# Helical minibinders against a phage DNA-binding domain protein

A lone tyrosine, set among the aliphatic side chains of a helix, marks this site on the target, a DNA-binding domain protein from unclassified Caudoviricetes. The starting design is a 70-residue minibinder that meets it with two helices.

Target sequence: MFFIIHGAIVYLIETKRDLEMNIGKSISVACAMRTKTRGELAECLGVNKQTVSNWSQGHTSPKPFQMELIAAFFGMKTSEFIALGEDE

Starting binder: SHKEKEERKQELLDGIDMIHRKIMSINIKLFEKGLEKGDLKLIMIAIILTIITIIIHEILTEKVEEAANQ

All structures and changes in binding described here are computational predictions, not experimental observations. Each mutant is made from the running best and compared with it, and its swaps are carried forward only if it is predicted to bind better.

## The target helix and the loop beside it

Mutant: F31P; predicted classification: strongly affinity-reducing. F31, in binder helix 1, rests against target I9 and L12, and with proline the binder has no reliable placement. Proline removes the aromatic ring and tends to disrupt helices, so either effect could be responsible.

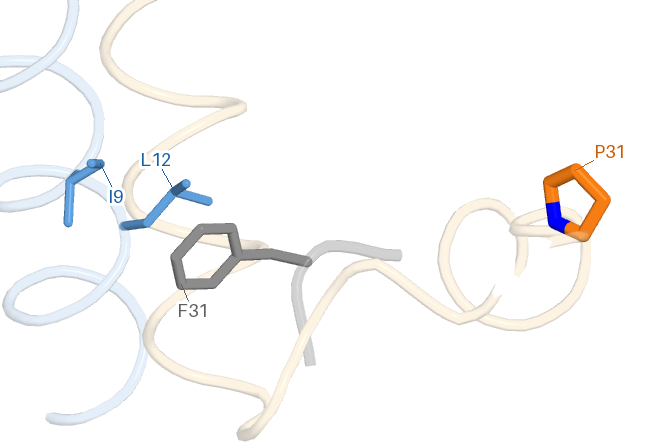
F31P overlaid on the earlier pose, with the old side chain gray, the new one orange, and target I9 and L12 blue. Each close-up shows one of several predicted models, with close polar atoms joined by dashes; the discussion ignores those that don't recur across predictions.

In comparison to the running best, the binder carrying R21A and M24V shows a large predicted loss of affinity. In helix 1, R21 lies against target L19, T60 and S61, while M24 covers target Y11, L12 and T15. With both shortened, no convincing complex emerges. Lost reach is a plausible cause, but this mutant cannot apportion it between the swaps.

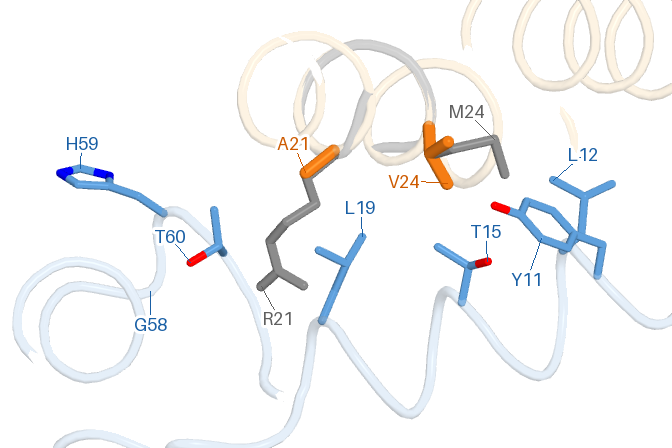
R21A and M24V overlaid on the earlier pose, with target Y11, L12, T15, L19 and T60.

The S25K variant, modelled in complex with the target, is seemingly no different as a binder. The helix 1 serine only grazes target L19, whereas the longer lysine settles against it. The fuller contact brings no evident benefit.

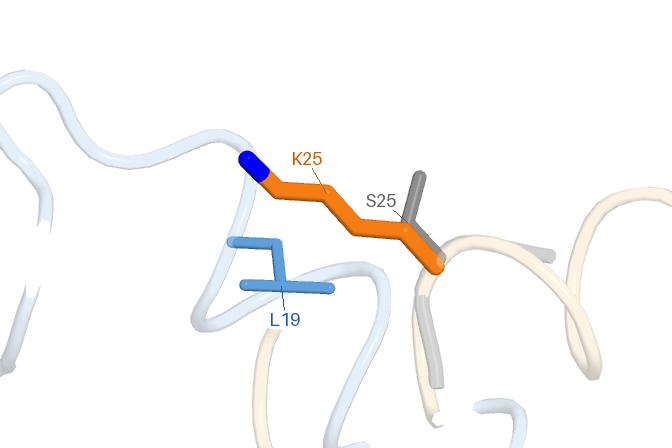
S25K beside target L19.

Mutant: R21A alone; predicted classification: strongly affinity-reducing. Even with binder M24 intact, removing the arginine leaves the binding mode uncertain. Its long side chain appears to tie target L19, on the helix, to T60 and S61 in the neighbouring loop, a gap that alanine cannot span.

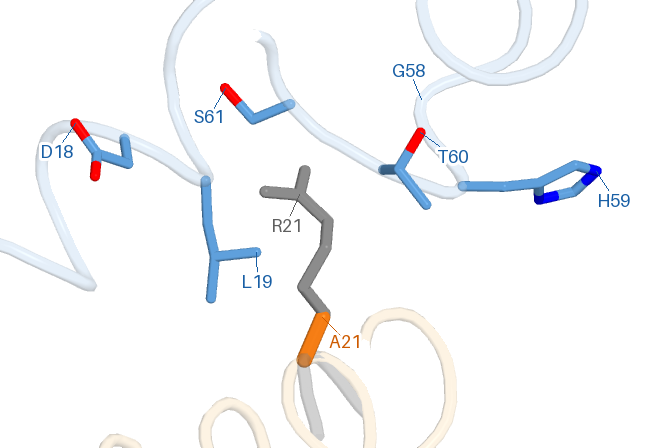
R21A overlaid on the earlier pose, with target D18, L19 and G58 to S61.

## The flanks of the site

Compared with the running best, the binder carrying D39N and I51T shows essentially no change in predicted affinity. Binder position 39 sits in a loop and makes no lasting target contact with either side chain. In helix 2, I51 leans on target I4 and A8, which the smaller, more polar threonine only brushes. Binder T50 meanwhile gains contact with target A8, perhaps offsetting the loss.

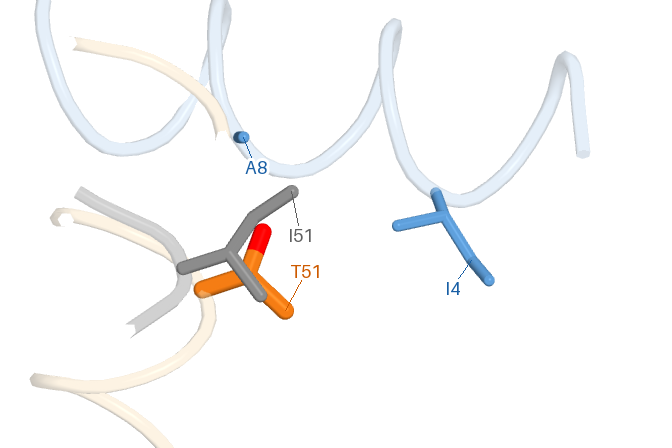
I51T with target I4 and A8.

The D17S variant, modelled with the target, seems to bind about as well as the running best. The helix 1 aspartate touches target T60 and forms a salt bridge with target K63, while serine keeps only the T60 contact. The bridge therefore seems to contribute little, as is common when water competes for the charges.

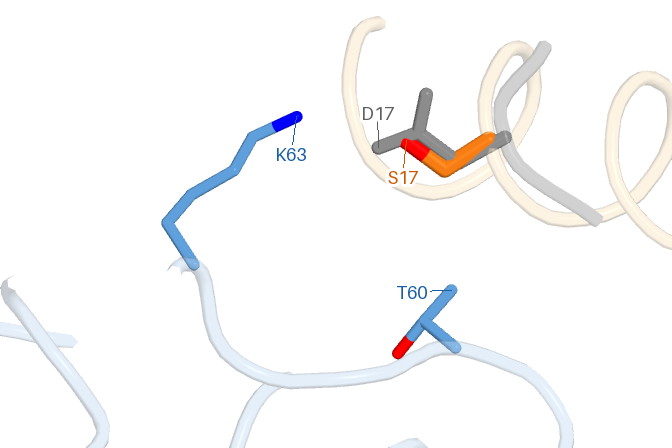
D17S with target T60 and K63.

## Around target L19 and L12

Mutant: R21K; predicted classification: affinity-reducing. Lysine still reaches target L19 and hydrogen-bonds to S61, but the packing against T60 and S61 goes, and binder M18 parts from target H59. Positive charge and length seem to preserve part of arginine's role, with the rest perhaps depending on its broad, flat guanidinium group.

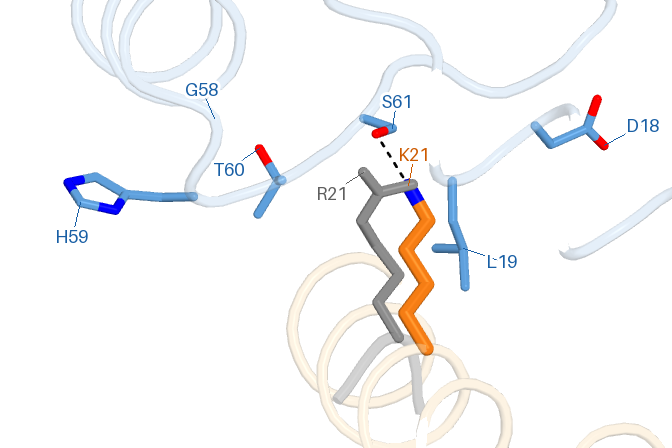
R21K among target D18, L19 and G58 to S61.

In comparison to the running best, the binder carrying R21H and M24N shows a steep fall in computed affinity. No dependable pose remains. Histidine is shorter than arginine and mostly uncharged, and asparagine puts a polar amide where methionine covers target Y11, L12 and T15. Either could hurt, and their effects are not separated.

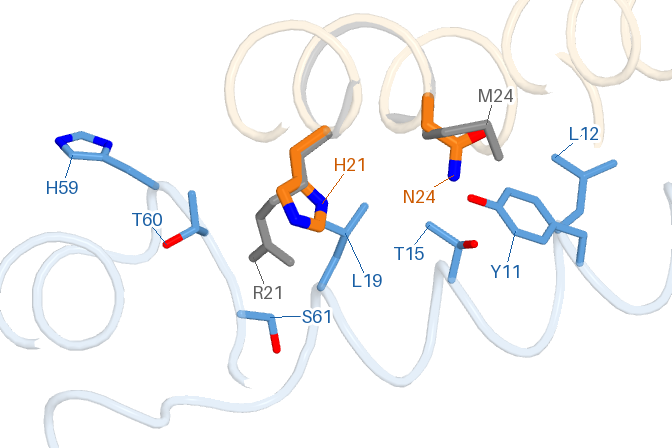
R21H and M24N overlaid on the earlier pose, with target Y11, L12, T15, L19 and H59 to S61.

The R21E variant, modelled in complex with the target, is seemingly a much weaker binder. Glutamate keeps none of arginine's contacts with target L19, T60 and S61, and binder M18 again loses target H59. A shorter, negative side chain probably suits this spot poorly, with the acidic target D18 close by.

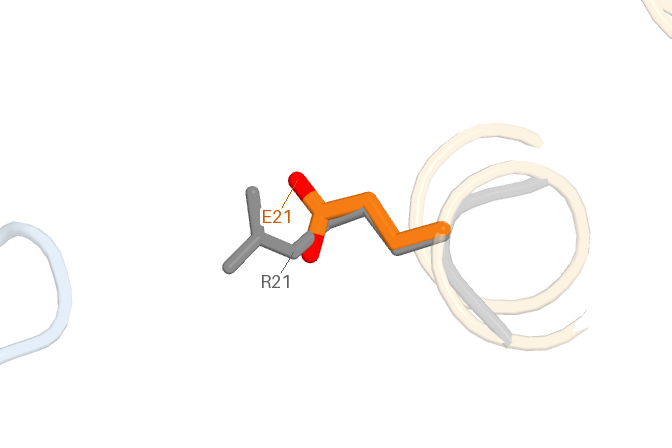
R21E with the old binder overlaid on the new pose and no target residue near enough to draw.

Mutant: T50M; predicted classification: strongly affinity-reducing. T50, in binder helix 2, sits against target L12, and the methionine version cannot be placed with confidence. Greater hydrophobicity might seem to suit a leucine neighbour, so the likelier problem is lack of room for the longer side chain.

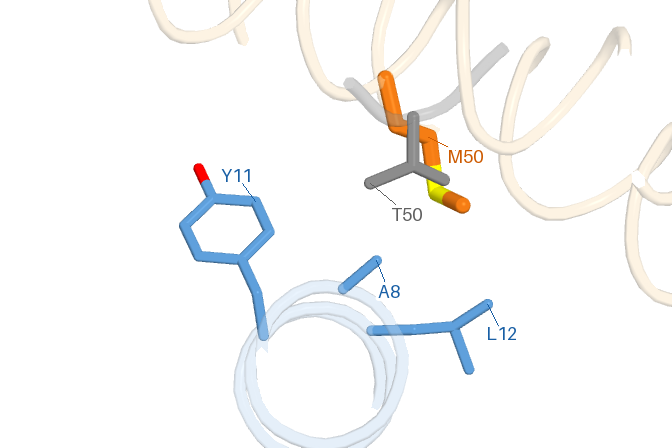
T50M with target A8, Y11 and L12.

Relative to the running best, the binder carrying R21S and I47W shows a large loss of predicted affinity. Serine truncates the arginine that spans target L19 and T60, while tryptophan adds bulk where I47 of helix 2 meets target I5 and I9. The complex becomes ill-defined. Given R21A, the serine could suffice to explain this, so tolerance for the tryptophan remains unknown.

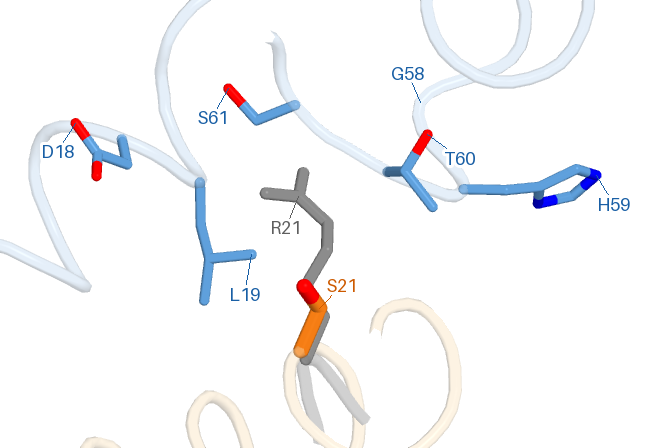
R21S overlaid on the earlier pose, with target D18, L19 and G58 to S61.

## Along binder helix 1, from target N48 to K16

The variant with E11N and D17E, modelled with the target, is seemingly a stronger binder. Both swaps lie in helix 1. Binder E11 has no persistent partner, but N11 hydrogen-bonds to target N48, and binder E7 now touches N48 too. E17 keeps the contact with target T60 and trades the K63 salt bridge for a hydrogen bond to the backbone of target S61. Either new bond could help, so neither swap takes sole credit. Both enter the running best.

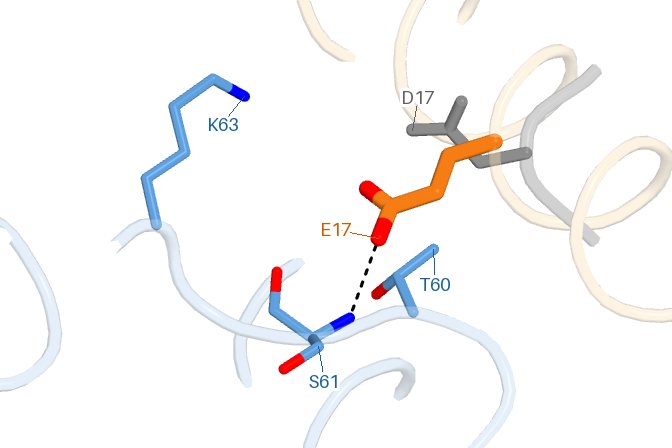
D17E with target T60, S61 and K63.

Mutant: D14N; predicted classification: affinity-neutral. At this helix 1 position, asparagine keeps aspartate's hydrogen bond to target T51 and also packs against it, while binder Q10 gains contact with target V47 and N48. These additions yield no clear advantage, and the running best keeps D14.

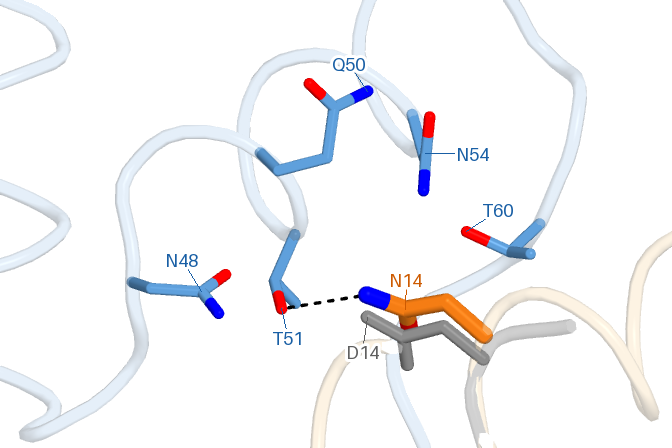
D14N with target N48, Q50, T51, N54 and T60.

In comparison to the running best, the binder carrying I28L shows a predicted gain in affinity. The helix 1 isoleucine touches target L12, T15 and K16, and leucine keeps only L12 and K16. Elsewhere, binder R21 gains a hydrogen bond to the backbone of target G58, binder Q10 meets target N48, and binder T50 meets target A8. Binder E7 lets go of target N48, and binder E17 of target T60 and S61. Leucine favors helices more than the β-branched isoleucine and may let this one seat better, though the mixed contact changes offer no simple explanation. I28L is carried forward.

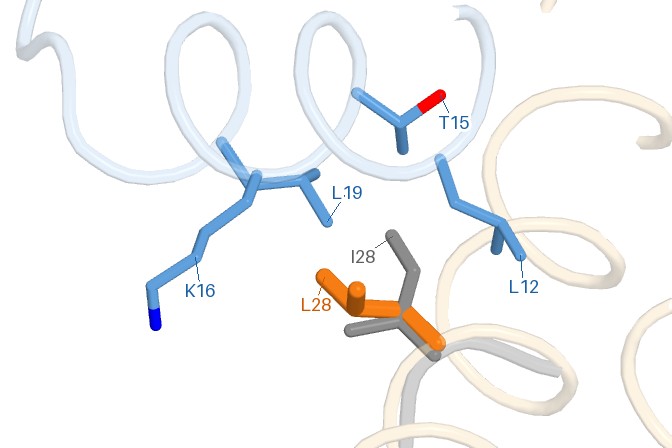
I28L with target L12, T15, K16 and L19.

The D14N variant, now modelled on the running best containing L28, is seemingly a stronger binder. Asparagine again adds packing to the hydrogen bond with target T51. This time binder Q10 gains a hydrogen bond to the backbone of target G46, while binder E7 and E17 return to target N48 and T60 respectively. The swap's value appears to depend on its background, perhaps because it restores contacts lost with I28L. It joins the running best.

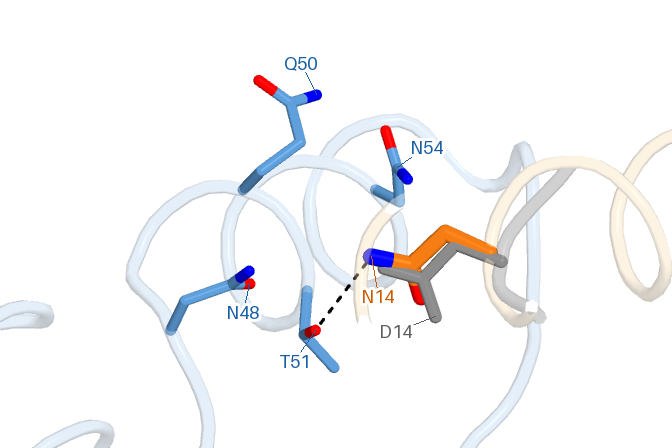
D14N with target N48, Q50, T51 and N54.

Mutant: E17R with L28M; predicted classification: strongly affinity-reducing. Beforehand, binder E17 touches target T60 and binder L28 fits against target L12 and K16; afterwards, no trustworthy arrangement is found. Arginine may be repelled by target K63, or flexible methionine may fit less well than leucine, but neither swap is tested alone.

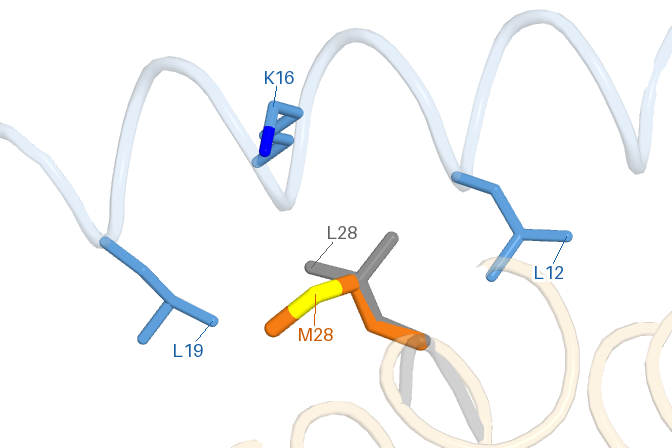
L28M overlaid on the earlier pose, with target L12, K16 and L19.

Against the current running best, the binder carrying R21E shows a large loss of expected affinity. Here arginine forms a salt bridge with target D18, lies against L19 and T60, and hydrogen-bonds to the G58 backbone. Glutamate holds none of these, consistent with its shorter reach and repulsion from D18. Farther away, binder E7 loses target N48 and binder Q10 loses target G46 and V47, although binder L28 picks up target T15.

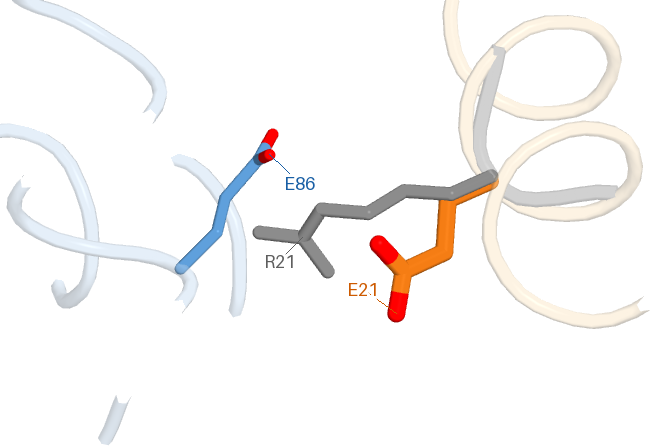
R21E with the old binder overlaid on the new pose and target E86 drawn.

The E7D variant, modelled in complex with the target, seems neither stronger nor weaker. Near the start of helix 1, glutamate's packing against target N48 gives way to a hydrogen bond from the D7 backbone to the same residue. Binder Q10 also gains a hydrogen bond to target T51. The exchange appears roughly even, and E7 stays.

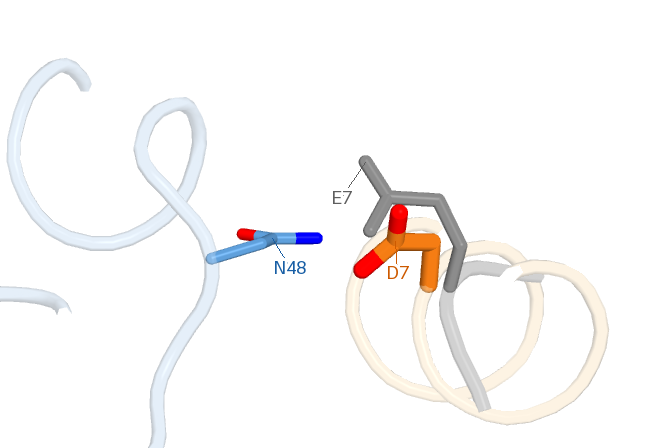
E7D beside target N48.

## The whole interface

The best design overall carries E11N, D14N, D17E and I28L. It is predicted to bind far better than the starting design, and its interface is modelled with confidence.

Final binder: SHKEKEERKQNLLNGIEMIHRKIMSINLKLFEKGLEKGDLKLIMIAIILTIITIIIHEILTEKVEEAANQ

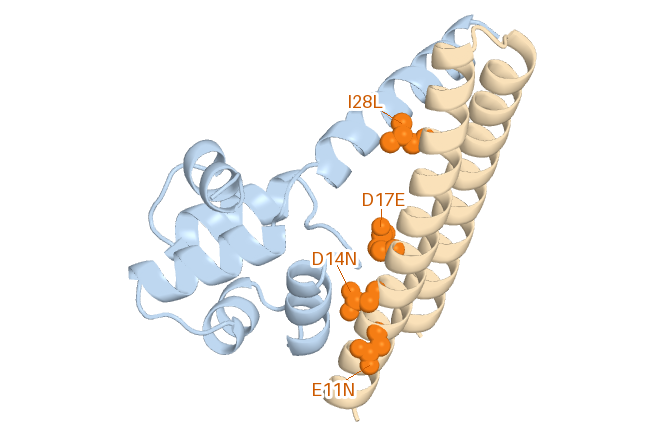
The whole final complex, with the target pale blue, the binder pale orange and side chains that differ from the start as orange spheres.

The predictions most clearly favor arginine at binder position 21, where it links target D18 and L19 to the loop containing G58 and T60. Even lysine falls short, and alanine and glutamate do far worse.

Along the target helix, they favor a closely fitted, largely hydrophobic face: leucine over isoleucine at binder position 28, phenylalanine retained at 31 and a compact threonine at 50, all touching target L12. Binder M24 and I47 extend this face but are only changed together with R21, so their own importance is unresolved. Binder H20 and I54 against target Y11, M18 against target H59, and the salt bridge from E32 to target K16 are untested.

Near target N48 and T51, the predictions favor neutral amides at binder positions 11 and 14. The benefit of N11 is seen only together with E17, and that of N14 only once L28 is present. Binder positions 7, 25, 39 and 51 tolerate the swaps tried. The changes to avoid, on these predictions, are replacing R21, putting proline at 31, enlarging T50 to methionine, and combining E17R with L28M.